Researcher: The surface this nanobody covers, on an HTH cro/C1-type domain-containing protein, is a strand and its neighbouring helices, with hydrophobic side chains bordered by charged ones.

The target is: MIDRPAQAGRYRHHRYRLAALFHHHHHNNHRETHHMTTTETAVEAPVEVYPPTYTEGLGELVRAHRMYLGLSQRDLAARLGMDRRDYQHIETGRDKCPPGLISKLDALSDEFAEQVDKVIAEAIASGGITIAVSNSGEPQDEWDRLVAGRAAIETDAEAPITLTIVGKQTTGRFAR

The starting binder is: EVQLVESGGGLVQAGGSLRLSCVASGIISRDSRMAWYRQPPGNERDWVATIMGSMMIFADSVKGRFTVSRDNAKNTLYLQMNSLEPEDTATYYCWDSYNDIWGQGTLVTVSS

Co-folded model of the target and the binder:
């Protein structure tokens, strides 16, 4: 089958948006790396900002994948089959990034993009579609909801995607 | 080998409701894209609805009236049809994208 031009008005510029990934490192635990705030190094020692001691730069790449997907740390950890706190420590650079995690995130981001492409292709083939998504809060439902949302933003203007909600939030986003 | 068997078709008055079932005799993945199509008498087969994961995707002609769902424990795809109109008269087919197979179809007739 002859494929369509790859650039038929569809843009993927939001695929790796870093600005939305600036997880305002303004979380309620603002204390810099602290060693008792003793007078030792903080007083006059040549105090340097402690660099990440484990996965230099990898925690930021892990975070970038999550932000591209639009998932919370809880939802991504669940999808990876990881304990939420273990995931959080990897993302912040506190713990080493385990072997294979980056490859798994690459594959997951590619799967997400492929699913978005399939939804847009359906919209183009039909001249527009309506997608009903579930707001149950379940991880897979949140994933599908993100796919549909991305597709609706990125679709061709002549192939609109209308989003509706059919599920009821049974226990909200805390039902993990 | 996977086979799809539709059921639930019949005669119904305009404004009525009907639920179609499509039972798979093999493994269908939760990630498998499955769809309903319909063929009105003397016409081409038209797409009706697709389920992909938990996304329910509808043709404009049926949005708000039809819903699609999947029961993985029963290997069954459902099409709930409400507010039926005579124009919905067709043979309805289930399709599974993974195996690229069709069911035999089930006839729905909506009388005025």
């Amino acid at each position: 089958m002859i494929d369509r031009p790859a650039q038929a008005g569809r843009y993927r510029h939001h695929r790796y948006r870093l600005a939305a990934l600036f997880h305002h490192h303004h979380h309620n635990n603002h204390r810099e790396t602290h060693h008792m705030t003793t007078t030792e190094t903080a007083v006059e020692a040549p105090v340097e900002v402690y660099p990440p001691t484990y996965t230099e730069g990898l925690g930021e790449l892990v975070r970038a994948h999550r932000m591209y997907l639009g998932l919370s740390q809880r939802d991504l950890a669940a999808r990876l089959g990881m304990d939420r706190r273990d995931y959080q420590h990897i993302e912040t650079g506190r713990d080493k990034c385990p072997p294979g995690l980056i490859s798994k995130l690459d594959a997951l981001s590619d799967e997400f993009a492929e699913q978005v492409d399939k939804v847009i292709a359906e919209a183009i083939a039909s001249g527009g579609i309506t997608i009903a998504v579930s707001n149950s809060g379940e991880p897979q439902d949140e994933w599908d909801r993100l796919v549909a949302g991305r597709a609706a933003i990125e679709t061709d203007a002549e192939a609109p995607i209308t989003l509706t909600i059919v599920g009821k939030q049974t226990t909200g986003r805390f039902a993990r | 080998e996977v086979q799809l068997v539709e059921s639930g078709g019949g005669l119904v008055q305009a404004g009525g409701s009907l639920r179609l079932s499509c039972v798979a005799s093999g493994i269908i993945s939760r990630d498998s894209r499955m769809a309903w199509y319909r063929q009105p008498p003397g016409n081409e087969r038209d797409w009706v609805a697709t389920i992909m994961g938990s996304m329910m995707i509808f043709a404009d002609s049926v949005k708000g009236r039809f819903t699609v769902s999947r029961d993985n424990a029963k290997n069954t795809l459902y099409l709930q049809m409400n507010s039926l109109e005579p124009e919905d008269t067709a043979t309805y087919y289930c399709w599974d994208s993974y195996n690229d197979i069709w069911g035999q179809g089930t006839l729905v007739t909506v009388s005025s």

How do they meet, numbering each chain sequentially rather than by an antibody scheme?

Modeller: Mostly through CDR2. Binder Met56 and Phe58 pair backbones with the target strand, Met55 and Ile57 cover hydrophobic residues, and Ser54 and CDR1's Arg33 meet acidic ones. All structures and outcomes here are computed, with no measurement behind them.

Researcher: Does changing binder isoleucine 57 to valine improve the fit?

Modeller: No, predicted binding is far worse. Ile57 rests against target Ile129 and Ile131, whereas the mutant has no reliable placement. Valine is one carbon smaller and may leave that patch underfilled.

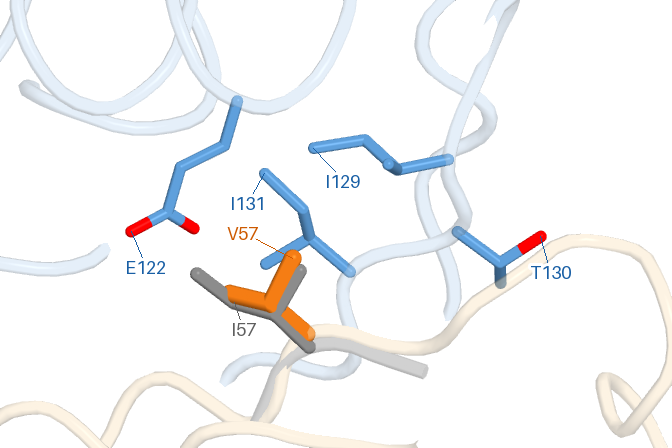
Binder isoleucine 57 to valine beside target Ile129 and Ile131, with the old side chain gray, the new one orange and target residues blue. Here and below, any dashes link polar atoms that lie close in one sampled model; the description keeps to bonds found in a majority of the models.

Researcher: Verdict on binder methionine 55 to valine with methionine 56 to leucine?

Modeller: Predicted to be highly detrimental. Met55 nestles among target Val119, Ile131, Asp144, Val147 and Ala148, while Met56 bonds to Ala132's backbone and touches Val166. The mutant cannot be placed confidently. Shorter, branched side chains may lack methionine's reach, but neither edit can be blamed alone.

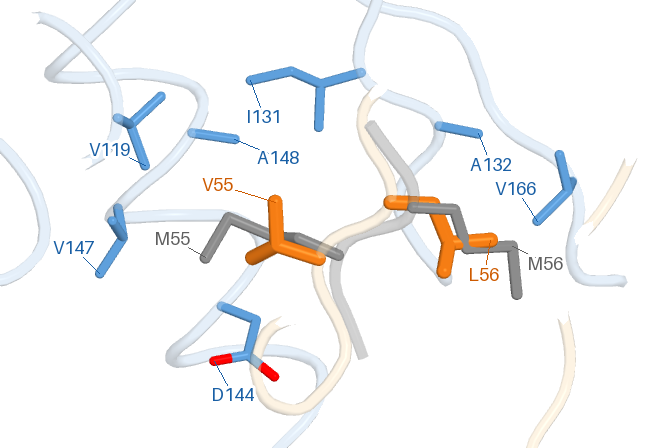
Binder methionine 55 to valine and methionine 56 to leucine, laid onto the incumbent's pose near target Ile131, Ala132, Val147 and Val166.

Researcher: Should binder isoleucine 57 to asparagine worry or encourage me?

Modeller: It should worry you: binding is predicted to worsen greatly. The packing against target Ile129 and Ile131 gives way to an uncertain arrangement. A small polar amide probably covers those hydrocarbons poorly, and the valine result suggests size matters too.

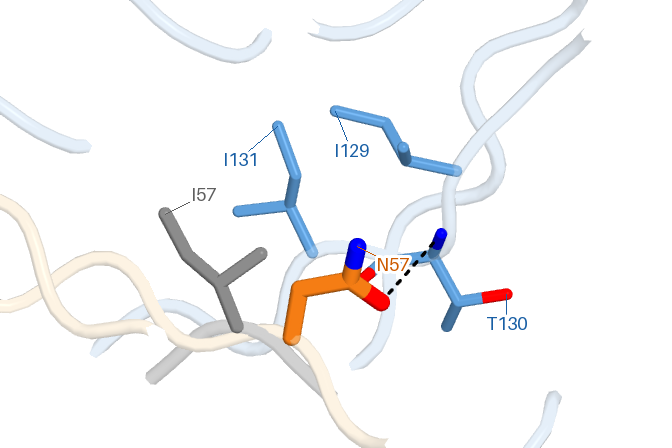
Binder isoleucine 57 to asparagine beside target Ile129, Thr130 and Ile131.

Researcher: Does predicted binding get worse or better with binder serine 54 to glycine?

Modeller: Much worse, most likely. Ser54 hydrogen-bonds to target Asp141 and Asp144, and its backbone also bonds to Asp144. The mutant finds no convincing position. Glycine removes the hydroxyl and may loosen the loop.

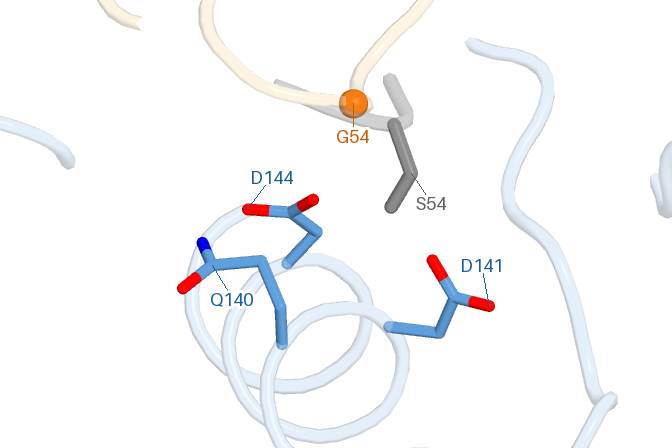
Binder serine 54 to glycine beside target Gln140, Asp141 and Asp144.

Researcher: Claim: binder methionine 56 to tyrosine about equals the incumbent, our best design so far. True or false?

Modeller: False; the mutant is predicted to bind worse. Met56's contacts with target Ala132 and Val166 have no trustworthy counterpart, because the pose is uncertain. A rigid ring may fit here less easily than a flexible chain.

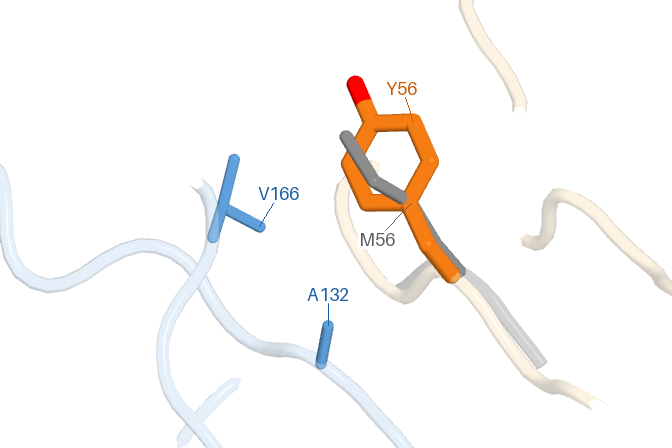
Binder methionine 56 to tyrosine beside target Ala132 and Val166.

Researcher: Does binder arginine 30 to lysine, with phenylalanine 58 to tryptophan, improve complementarity?

Modeller: No, modelled binding worsens sharply. Arg30 has no lasting target contact, while Phe58 pairs backbones with target Thr130. The mutant has no dependable pose, and the two edits' effects cannot be separated.

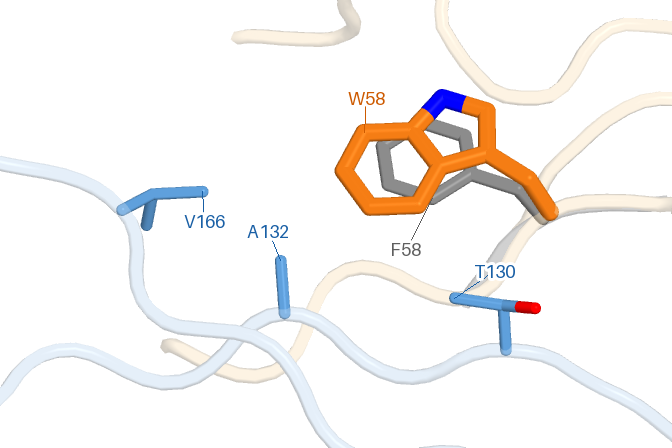
Binder phenylalanine 58 to tryptophan beside target Thr130, Ala132 and Val166.

Researcher: Verdict on binder arginine 30 to serine with phenylalanine 58 to isoleucine?

Modeller: Strongly detrimental, by prediction. Isoleucine could in principle keep the backbone bond to target Thr130, but no clear binding arrangement emerges. Either edit could be responsible.

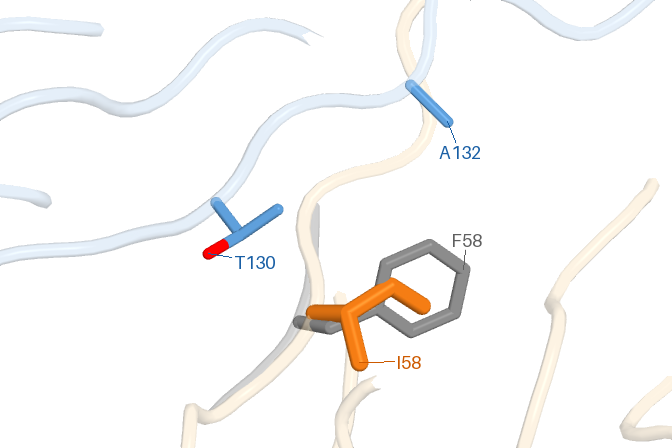
Binder phenylalanine 58 to isoleucine beside target Thr130 and Ala132.

Researcher: Is binder arginine 30 to aspartate, alone, cause for concern or hope?

Modeller: Concern: expected binding is far worse. The mutant's placement is unreliable, yet Arg30 has no steady contact to lose, so contacts don't explain it. Reversing the charge near an acidic target patch, or disturbing CDR1, might. All three mutants replacing Arg30 fare badly, and the starting design remains the incumbent.

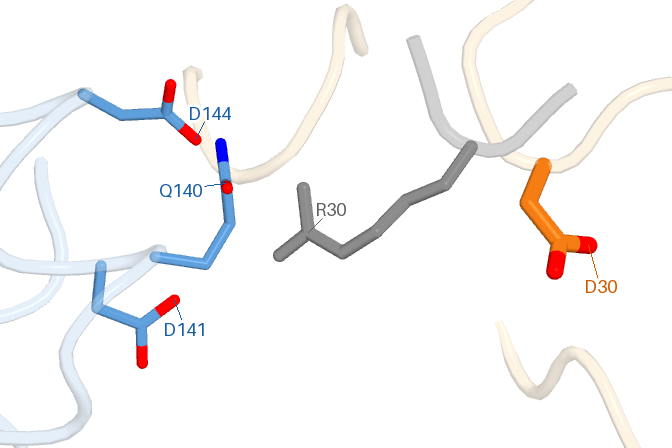
Binder arginine 30 to aspartate with target Gln140, Asp141 and Asp144.

Researcher: Is predicted binding worse or better with binder arginine 33 to lysine?

Modeller: Most likely neither. Both form a salt bridge with target Glu122, suggesting that the positive charge matters more than the group carrying it. The incumbent keeps Arg33.

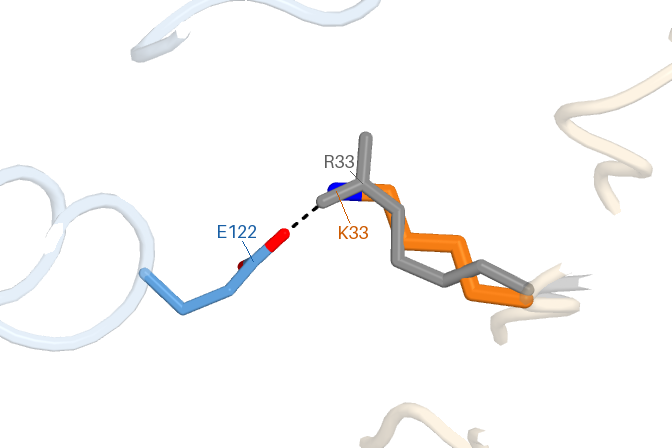
Binder arginine 33 to lysine beside target Glu122, with the old binder laid onto the new pose.

Researcher: Claim: binder methionine 52 to serine with phenylalanine 58 to arginine about matches the incumbent. True or false?

Modeller: False; the mutant is predicted to bind better, and both edits carry forward. Met52 only grazes target Gln115, Lys118, Val119 and Asp144, and Ser52 just brushes Asp144. Arg58 keeps the backbone bond to target Thr130 and also packs against it.

Elsewhere, binder Thr50 gains a hydrogen bond to target Glu122, and binder Asp60 gains packing and a backbone bond with target Gly128. Less bulk at 52 may let the binder settle closer, though neither edit is isolated.

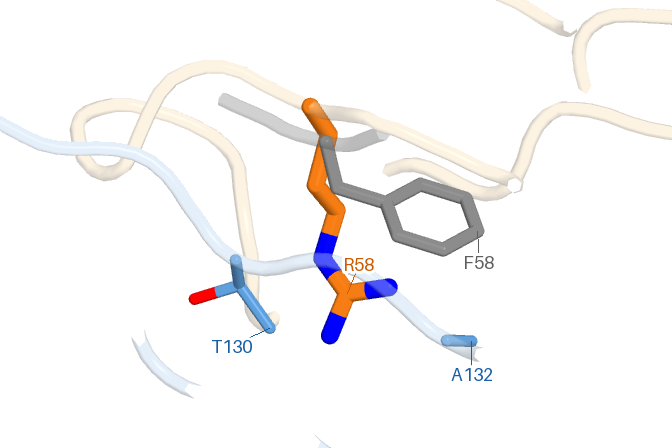
Binder phenylalanine 58 to arginine beside target Thr130 and Ala132.

Researcher: Does binder serine 97 to aspartate improve complementarity?

Modeller: Yes, predicted binding improves, making this the incumbent. Ser97, in CDR3, has no consistent target partner, while Asp97 forms a salt bridge with target Lys118. The gain plausibly comes from giving that positive charge a negative partner.

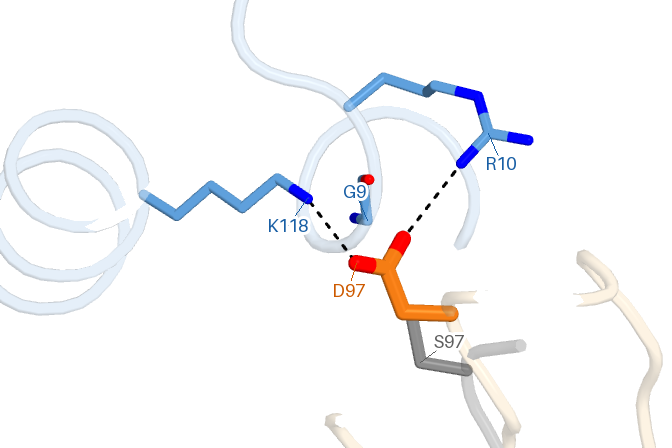
Binder serine 97 to aspartate with target Gly9, Arg10 and Lys118.

Researcher: Verdict on binder arginine 33 to asparagine?

Modeller: Severely detrimental to computed binding. In the incumbent, Arg33 lies against target Lys118 and bridges to Glu122; with asparagine, the pose becomes doubtful. Since lysine is tolerated, this position appears to need a long, positive side chain.

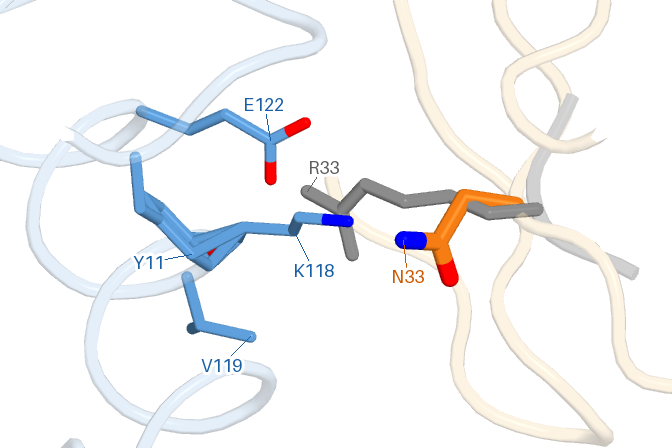
Binder arginine 33 to asparagine, laid onto the incumbent's pose near target Lys118, Val119 and Glu122.

Researcher: Should I fear or welcome binder tryptophan 95 to isoleucine?

Modeller: Be wary: binding is predicted to worsen. Neither residue steadily touches the target, but the salt bridge from binder Asp97 to target Lys118 disappears. The large ring may support the CDR3 shape that presents the aspartate.

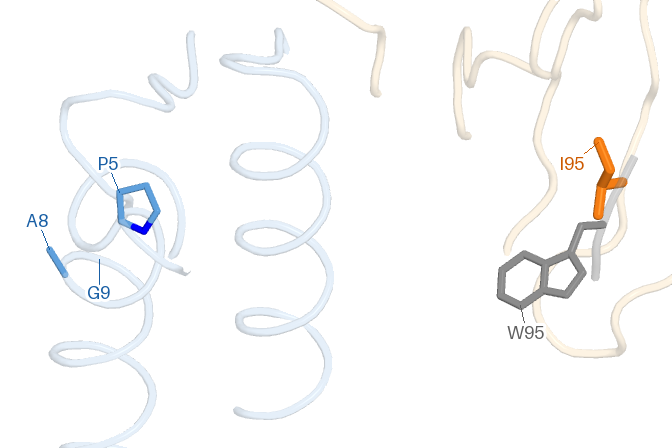
Binder tryptophan 95 to isoleucine with target Pro5, Ala8 and Gly9.

Researcher: Does modelled binding get worse or better with binder arginine 58 to histidine?

Modeller: Better, most likely, so His58 joins the incumbent. It keeps the backbone bond with target Thr130 but loses arginine's packing there. The contacts don't account for the gain.

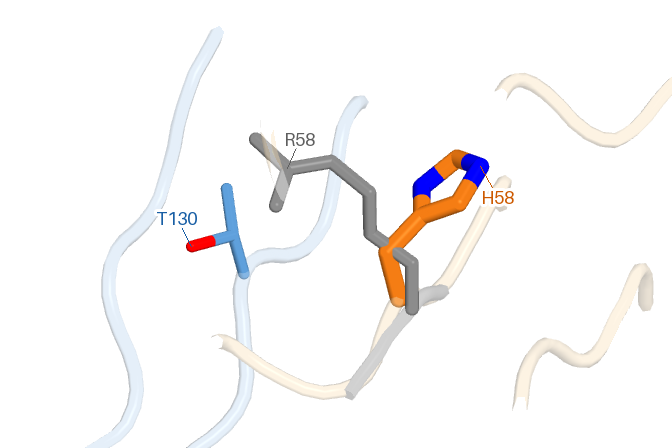
Binder arginine 58 to histidine beside target Thr130.

Researcher: Claim: binder aspartate 31 to tyrosine with serine 54 to asparagine about equals the incumbent. True or false?

Modeller: False; predicted binding is far worse. Tyr31 packs against target Gln140, which Asp31 only skims. Asn54 touches target Ser134 and retains the bond to Asp141 and the backbone bond to Asp144, but loses serine's side-chain bond to Asp144. Binder Met56 also loses contact with target Val166. As with glycine, the missing hydroxyl may matter, although Tyr31 could contribute.

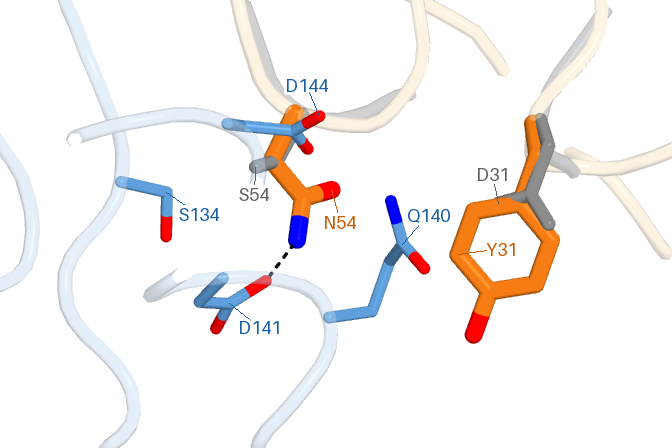
Binder aspartate 31 to tyrosine and serine 54 to asparagine beside target Ser134, Gln140, Asp141 and Asp144.

Researcher: Which design is best overall?

Modeller: The one carrying methionine 52 to serine, phenylalanine 58 to histidine by way of arginine, and serine 97 to aspartate. It is predicted to bind far better than the start, with a confidently modelled interface.

Its sequence is: EVQLVESGGGLVQAGGSLRLSCVASGIISRDSRMAWYRQPPGNERDWVATISGSMMIHADSVKGRFTVSRDNAKNTLYLQMNSLEPEDTATYYCWDDYNDIWGQGTLVTVSS

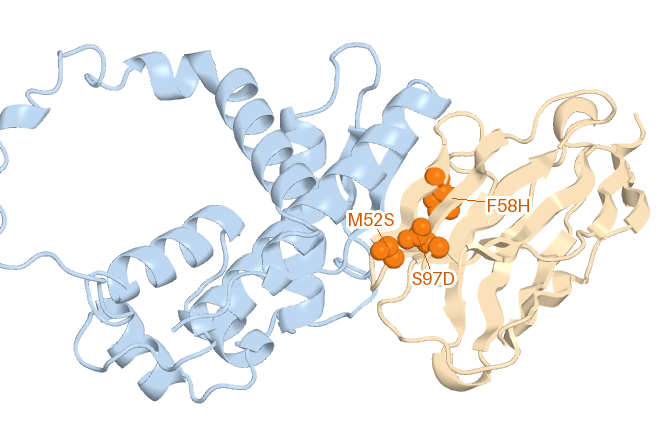
The whole final complex, with the target pale blue, the binder pale orange and side chains that differ from the start as orange spheres.

Researcher: What does this target want from a binder?

Modeller: The predictions favor backbone pairing from binder positions 56, 58 and 60 to target Ala132, Thr130 and Gly128, with flexible methionine at 56 and histidine at 58, alongside a small Ser52. They favor full-sized hydrophobic side chains, binder Met55 and Ile57, around target Ile131. At the border, they favor hydroxyls at binder 54 for target Asp141 and Asp144 and at 50 for Glu122, a long positive side chain at 33 for Glu122, and an acid at 97 for Lys118.

They argue against shrinking binder Ile57, putting tyrosine at 56, removing Ser54's hydroxyl or making 33 short and neutral. They also favor keeping binder Arg30 and Trp95, even though neither steadily touches the target.